# Substitutions in a nanobody against an excisionase-family protein

The target was an excisionase-family DNA-binding domain protein from Caldicellulosiruptor, possibly a single domain of it: MENKKAYTVQEAAKLLSLGKTTIYELIWQNKLKHIKIGRKIIIPETAIQEFIVANTKTNKEWKEEEWNVSIKK

The starting binder was this nanobody (VHH): DVQLVESGGGLVQPGGSLRLSCAASESSVEGEIMAWYRQGPGEQRELVAVIDSDDDPSYADSVKGRFTISRDNAKNMVYLLMSNLRPEDTAVYYCNRFGGEPWGQGTQVTVSS

Here is the predicted structure of the unmutated complex.
Amino acid sequence: MENKKAYTVQEAAKLLSLGKTTIYELIWQNKLKHIKIGRKIIIPETAIQEFIVANTKTNKEWKEEEWNVSIKK
Amino acid sequence: DVQLVESGGGLVQPGGSLRLSCAASESSVEGEIMAWYRQGPGEQRELVAVIDSDDDPSYADSVKGRFTISRDNAKNMVYLLMSNLRPEDTAVYYCNRFGGEPWGQGTQVTVSS
Repeated sequence: MENKKAYTVQEAAKLLSLGKTTIYELIWQNKLKHIKIGRKIIIPETAIQEFIVANTKTNKEWKEEEWNVSIKK
Repeated sequence: DVQLVESGGGLVQPGGSLRLSCAASESSVEGEIMAWYRQGPGEQRELVAVIDSDDDPSYADSVKGRFTISRDNAKNMVYLLMSNLRPEDTAVYYCNRFGGEPWGQGTQVTVSS
């Protein structure tokens, strides 16, 4: 089960179970990292993973503070 | 571990041509989106060419019309044919799958009279 290293918008949409329009909106809002070259938009796998992490943890600063207090006590 | 190895660089005069090669050893280039990057002295690495999973290429404006990316699935190779080279094309050239592996050593291209 080898993952691809980069995706087109259509491939990213399928991978994330989102519409192509939603992928374009995320790109436009600077919420999904991407690479533009000529007419192409390429979404690296690392951008997919960072997007997933960001949307699993809504406030990294808040969560780190909460964990640090709990662990130290 | 190095999965992509660049070669074919050298010293060339302005207006000259070179063909760079990218040899893959661990995984197929077929169906992958493959890229060539370059990094000039004191510059950040920049993307110059992409070939997508359907073999449709795209290029940075600075090299469009002069560079050609291609793939040979049987040999597991990606190529960058550079023509009409200019001094500003001087750089170390790298192939990569958009950061999906460590960068190789690259291959030096020097365009000088």

Numbering is sequential along each chain and follows no antibody scheme. Every gain, loss and neutral result here was computed rather than measured, as were the structures.

The site combined the target's N-terminal loop with a strand surface bearing I35, I37, K40 and I42. The binder covered those isoleucines with I33 of CDR1, framework L47, V50 of CDR2 and F98 of CDR3. In CDR2, D52 and D56 formed salt bridges with target K40, and S58 hydrogen-bonded to the backbone of target I37. Along the target loop, binder G31 made a backbone hydrogen bond to K4, binder R97 lay against K5, and binder I33 reached A6 and Y7.

## G99L

The first candidate, G99L in CDR3, ranked worse than the start. The glycine had no stable target contact, and with leucine the binder could not be placed reliably, so the contacts left the loss unexplained.

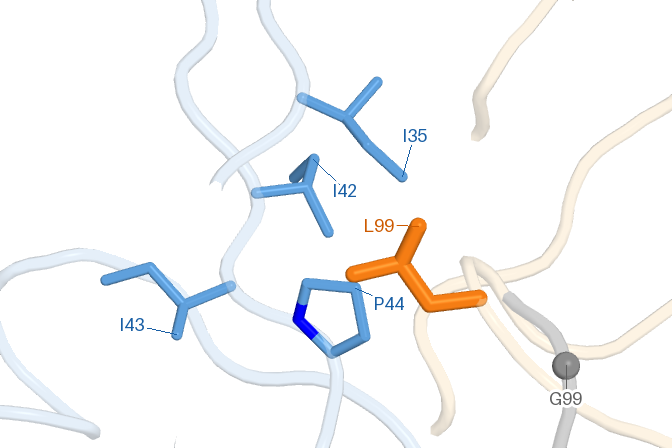
G99L laid onto the earlier pose near target I35, I42, I43 and P44, with old side chains gray, new ones orange and target residues blue. Only one of the repeated predictions is pictured each time, with dashes for its possible hydrogen bonds; the discussion ignores those that don't recur across predictions.

## D56E and S58H

Together, D56E and S58H in CDR2 underperformed in silico, and no dependable pose emerged. Glutamate kept the charge that had paired with target K40 but lengthened its reach, while histidine put a ring where serine had bonded to the target I37 backbone. Either could have upset the fit.

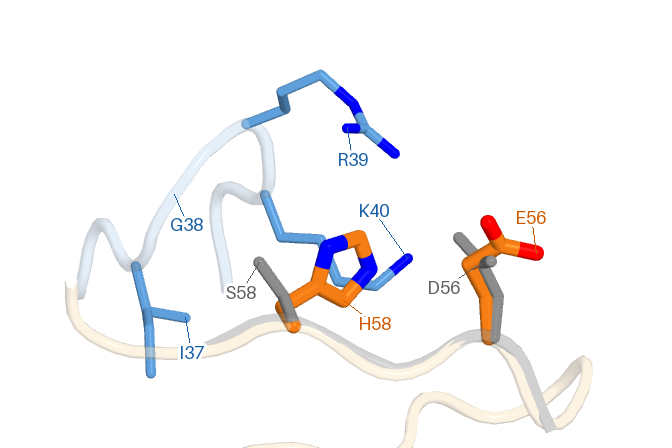
D56E and S58H laid onto the earlier pose beside target I37, G38, R39 and K40.

## S53L

S53L in CDR2 left the ranking about unchanged. Serine had only grazed target K4 and E11, whereas leucine rested against target R39 in a different binding pose. That arrangement offered no predicted advantage, and the substitution was dropped.

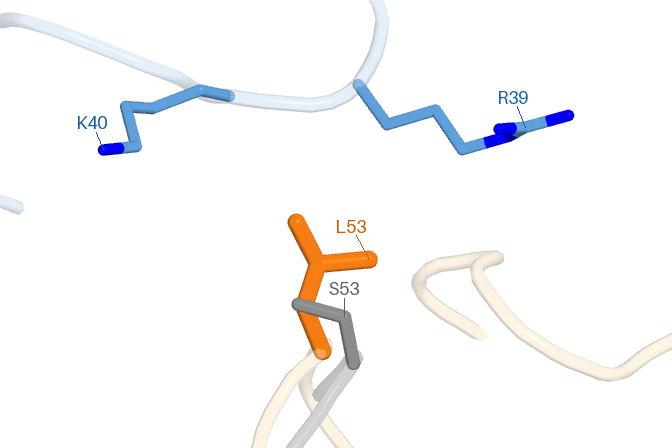
S53L near target R39 and K40, with the old binder laid onto the new pose.

## F98P

The CDR3 candidate F98P ranked about level with the start and was not kept. Proline retained phenylalanine's contacts with target A6 and I42 but lost I35, while binder V50 traded target I42 for K40. A full aromatic ring seemed dispensable here.

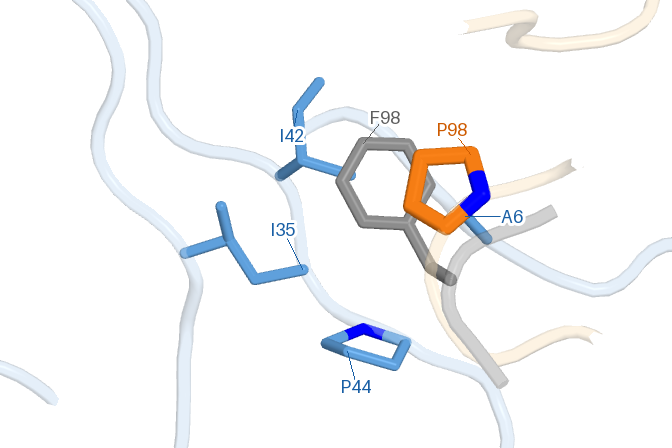
F98P with target A6, I35, I42 and P44.

## V50A

V50A was predicted to diminish binding. Valine had sat against target I37 and I42, and the alanine variant found no convincing pose. Removing two methyl groups probably left this hydrophobic patch poorly filled.

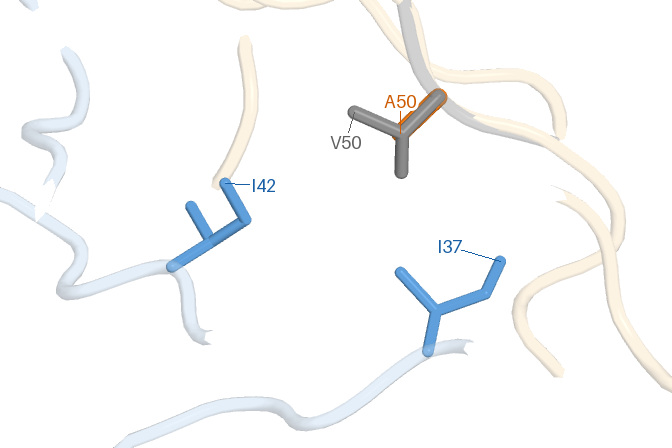
V50A laid onto the earlier pose beside target I37 and I42.

## F98L

F98L was roughly neutral in silico. Leucine reached target A6, I35 and I42 just as phenylalanine had, again suggesting a tolerant nonpolar position. Binder Y59 gained a main-chain hydrogen bond with target G38, and binder R97 lost touch with target K5. The start remained the running best.

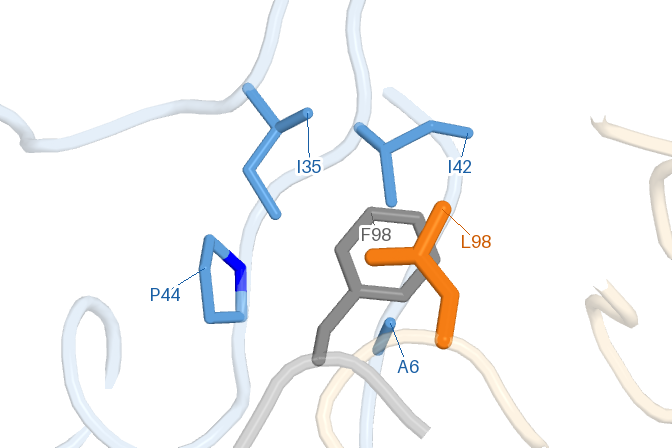
F98L with target A6, I35, I42 and P44.

## D52Y and S58D

Pairing D52Y with S58D gave a predicted loss. The candidate removed a carboxylate that had bridged to target K40 and replaced the serine bonded to the target I37 backbone. The new acid at 58 apparently did not compensate, but the pose was uncertain and neither substitution could be singled out.

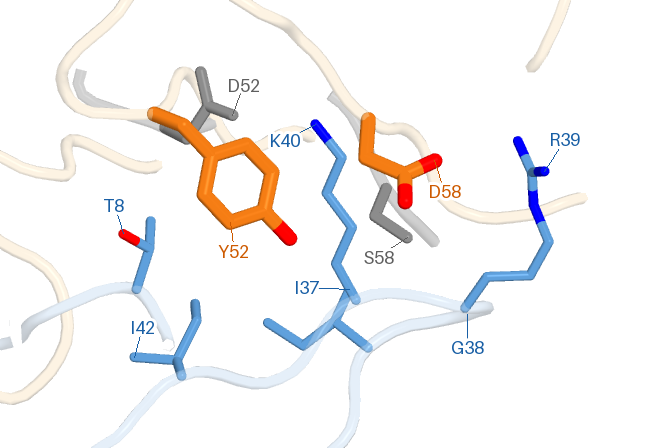
D52Y and S58D among target T8, I37, G38, R39, K40 and I42.

## I33E and G100W

The candidate carrying I33E and G100W ranked worse, with no trustworthy pose. Binder I33 had nestled against target A6, Y7 and I42, where burying a charge would likely be costly. Binder G100 had merely brushed target K5, though tryptophan's bulk may also have contributed.

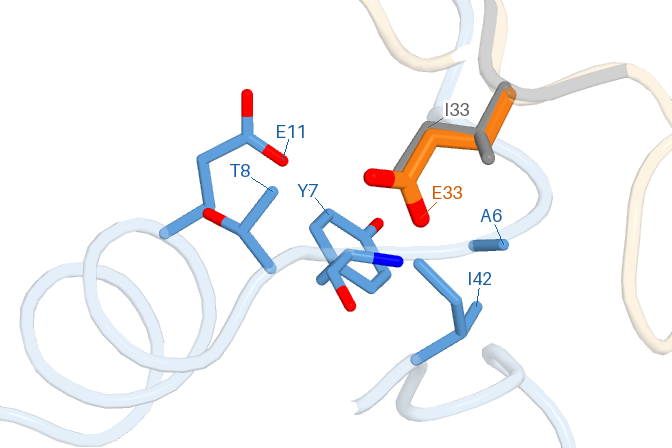
I33E laid onto the earlier pose near target A6, Y7, T8, E11 and I42.

## E32Q

E32Q in CDR1 was predicted to boost binding and became the running best. Glutamate had made only glancing contact with target K4 and K5, whereas glutamine hydrogen-bonded to the backbone of target N3. An amide can donate a hydrogen bond where a carboxylate cannot, which plausibly mattered more than a loosely placed charge near the lysines.

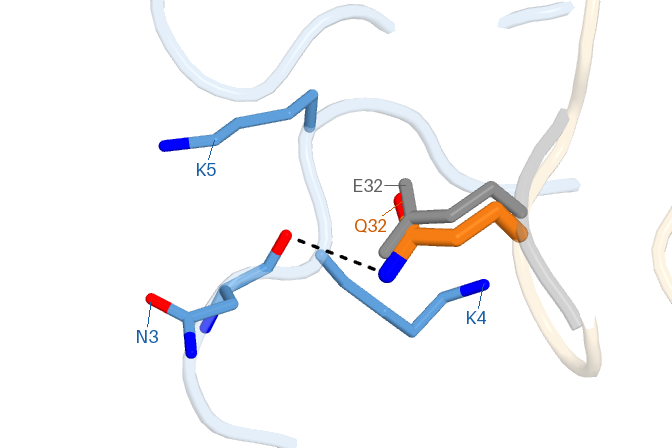
E32Q with target N3, K4 and K5.

## G99R

Added to the E32Q design, G99R underperformed in silico. Where glycine had no lasting contact, arginine hydrogen-bonded to target N30 and the backbone of I27 and W28, and leaned on W28 and H34. These contacts belonged to a different pose, so they were not simply additions to the existing interface.

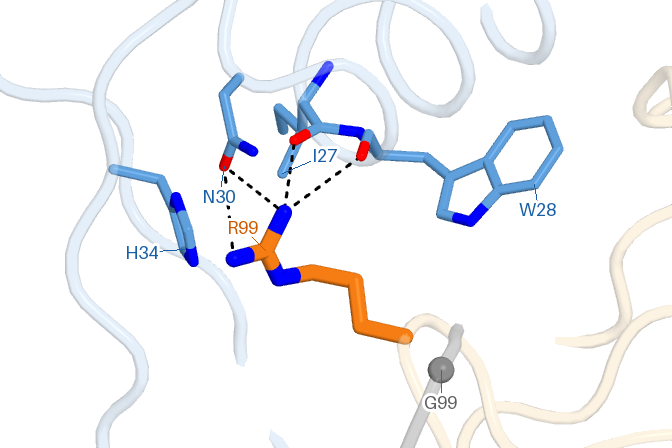
G99R near target I27, W28, N30 and H34, with the old binder laid onto the new pose.

## D52T

D52T made little difference to the ranking and was not carried forward. Threonine gave up the salt bridge to target K40 but stayed against that side chain and also met target T8. The added contact may have offset the lost charge pair.

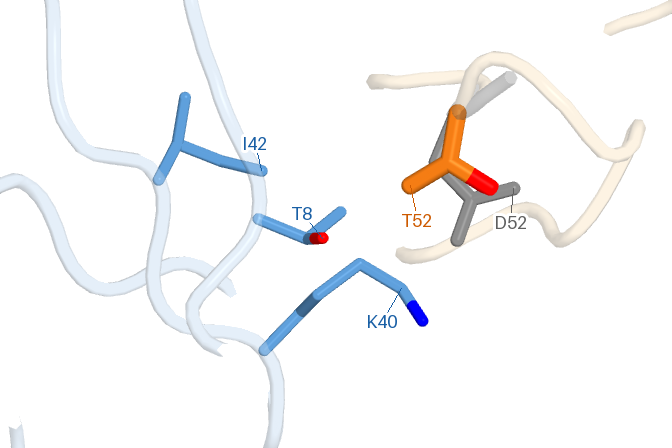
D52T with target T8, K40 and I42.

## I33M

With I33M, the nanobody was predicted to bind more weakly. Methionine kept target A6, Y7 and I42 and added T8, but hydrogen bonds vanished between binder G31 and target K4 and between binder S58 and target I37. The longer side chain may have nudged the two surfaces out of register.

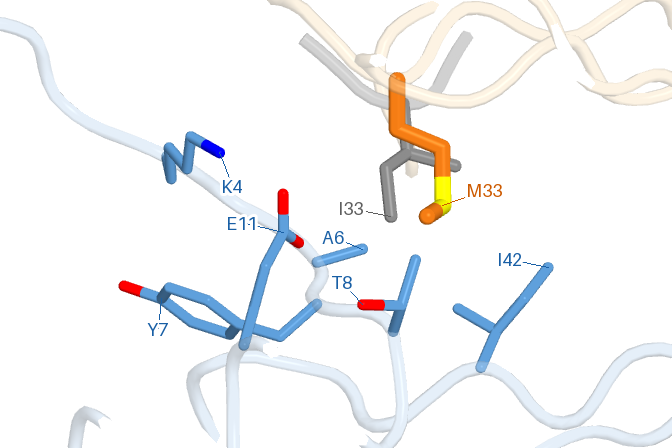
I33M among target K4, A6, Y7, T8, E11 and I42.

## V50A and D52G

Combining V50A and D52G produced a large predicted loss and no reliable pose. The pair cut back side chains that had engaged target I37, I42 and K40. V50A had already fared poorly alone, on the starting design, and glycine probably compounded this by removing the K40 contact and loosening CDR2.

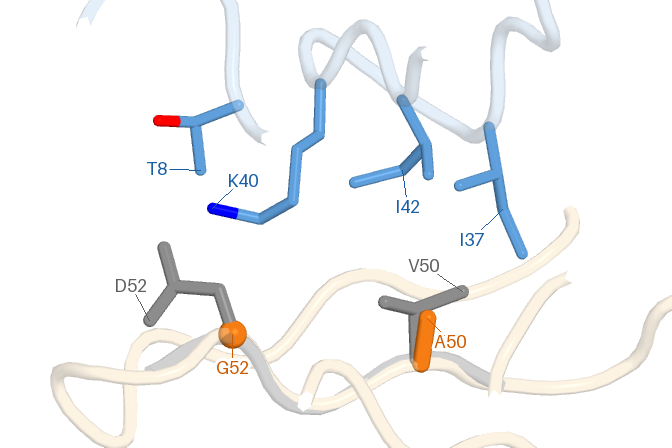
V50A and D52G laid onto the earlier pose near target T8, I37, K40 and I42.

## R97N

R97N in CDR3 outperformed the running best in silico and was kept alongside E32Q. Both side chains lay against target K5, so removing a positive charge beside that lysine may have eased repulsion. Elsewhere, binder D52 gained contact with target T8, and binder Q32 exchanged its hydrogen bond to target N3 for contact with K4.

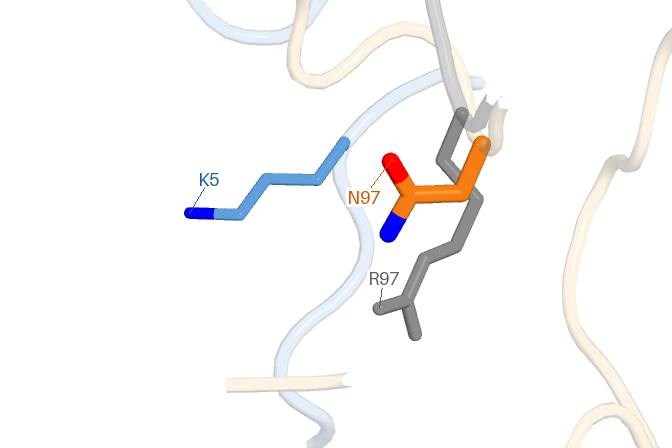
R97N beside target K5.

## D52Y

On its own, D52Y ranked far worse than the running best. Tyrosine kept target T8 and K40, reached I42 and hydrogen-bonded to the I41 backbone, but the salt bridge was gone. Since threonine had shed that bridge without evident cost, the ring's bulk was the likelier problem.

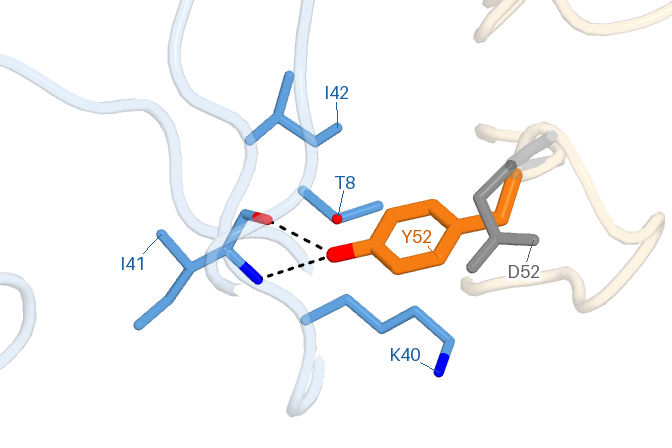
D52Y with target T8, K40, I41 and I42.

## S53Y

S53Y was predicted to diminish binding sharply. In the running best, serine hydrogen-bonded to E11 on a target helix; tyrosine lay against T8 and E11 without that bond. Binder F98 gained target K5, but binder Q32, V50 and D52 lost target K4, I42 and T8, respectively. The ring seemed to disturb the fit well beyond its own position.

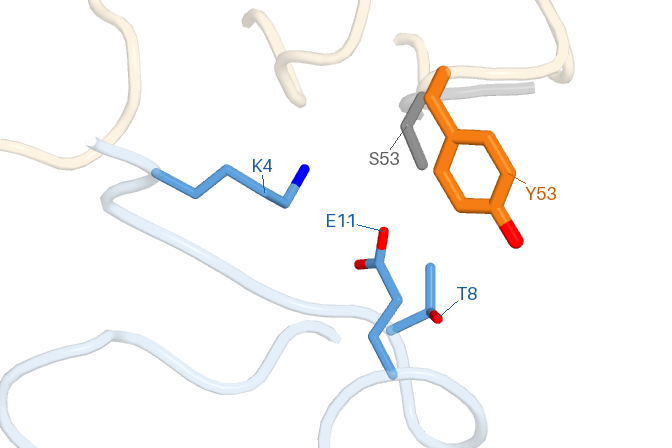
S53Y with target K4, T8 and E11.

## S27M and G99R

S27M in CDR1 together with G99R ranked better, and both were kept. Methionine only skimmed target E2, where serine had made no stable contact. Arginine, replacing a glycine that grazed target K5, lay along E2 and K5 and formed a salt bridge with E2.

Binder V2 also met target E2, and binder Q32 left target K4 to hydrogen-bond with the E2 and N3 backbone, while binder D52 lost its close packing with target K40. The arginine's contacts were suggestive, but G99R alone had underperformed before R97N was present, so its share could not be separated from that of S27M or the changed background.

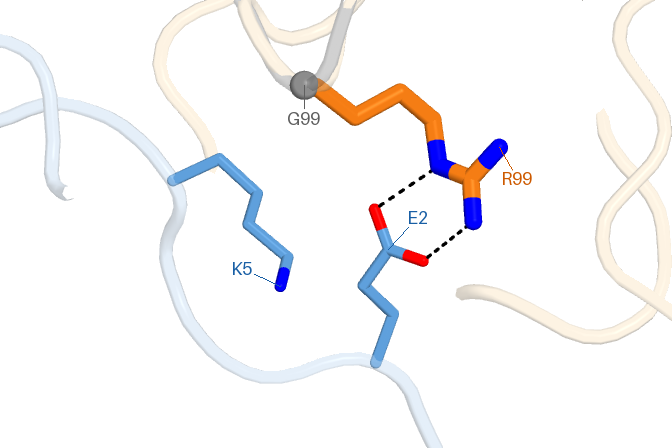
G99R with target E2 and K5.

## V50L

V50L brought a predicted loss. Leucine touched target I37 and I42 as valine had, and binder D52 and F98 gained contact with target K40 and K5, respectively. However, binder S58 lost its hydrogen bond to the target I37 backbone. With alanine also disfavored, position 50 appeared to need something close to valine's size.

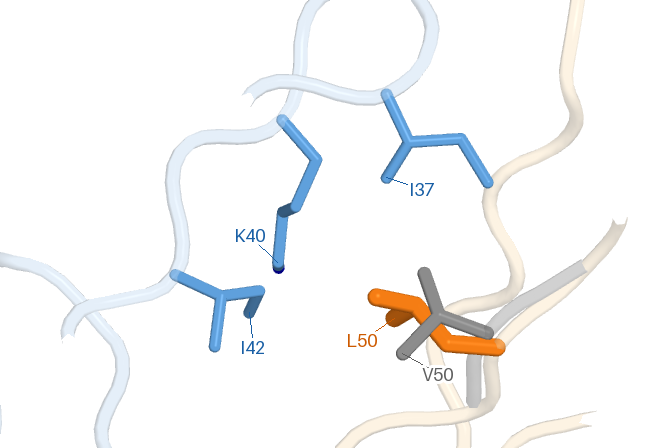
V50L with target I37, K40 and I42.

## The final design and what the target favors

The overall best carried S27M, E32Q, R97N and G99R: DVQLVESGGGLVQPGGSLRLSCAASEMSVEGQIMAWYRQGPGEQRELVAVIDSDDDPSYADSVKGRFTISRDNAKNMVYLLMSNLRPEDTAVYYCNNFRGEPWGQGTQVTVSS

It ranked far better than the start, and its predicted interface was moderately confident.

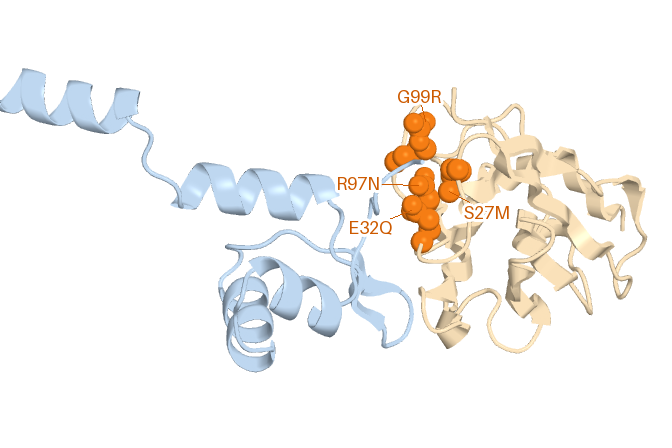
The final complex, with the target pale blue, the binder pale orange and side chains that differ from the start as orange spheres.

The predictions favored a closely fitted hydrophobic center, with binder I33, L47, V50 and F98 covering target A6, Y7, I35, I37 and I42. Isoleucine at 33 and valine at 50 outranked the alternatives tried, whereas 98 accepted leucine or proline.

Around that center, they favored small polar side chains in CDR2: aspartate or threonine at 52 and aspartate at 56 facing target K40, and serines at 53 and 58 bonding to target E11 and the I37 backbone. Along the target's N-terminal loop, they favored neutral amides at binder 32 and 97. Arginine at 99 was favored in the company of M27 and N97, where both it and N97 engaged target E2.

The computed results argued against tyrosine at binder 52 or 53, against shrinking or enlarging V50, and against extra side-chain contact bought at the cost of hydrogen bonds to the target backbone.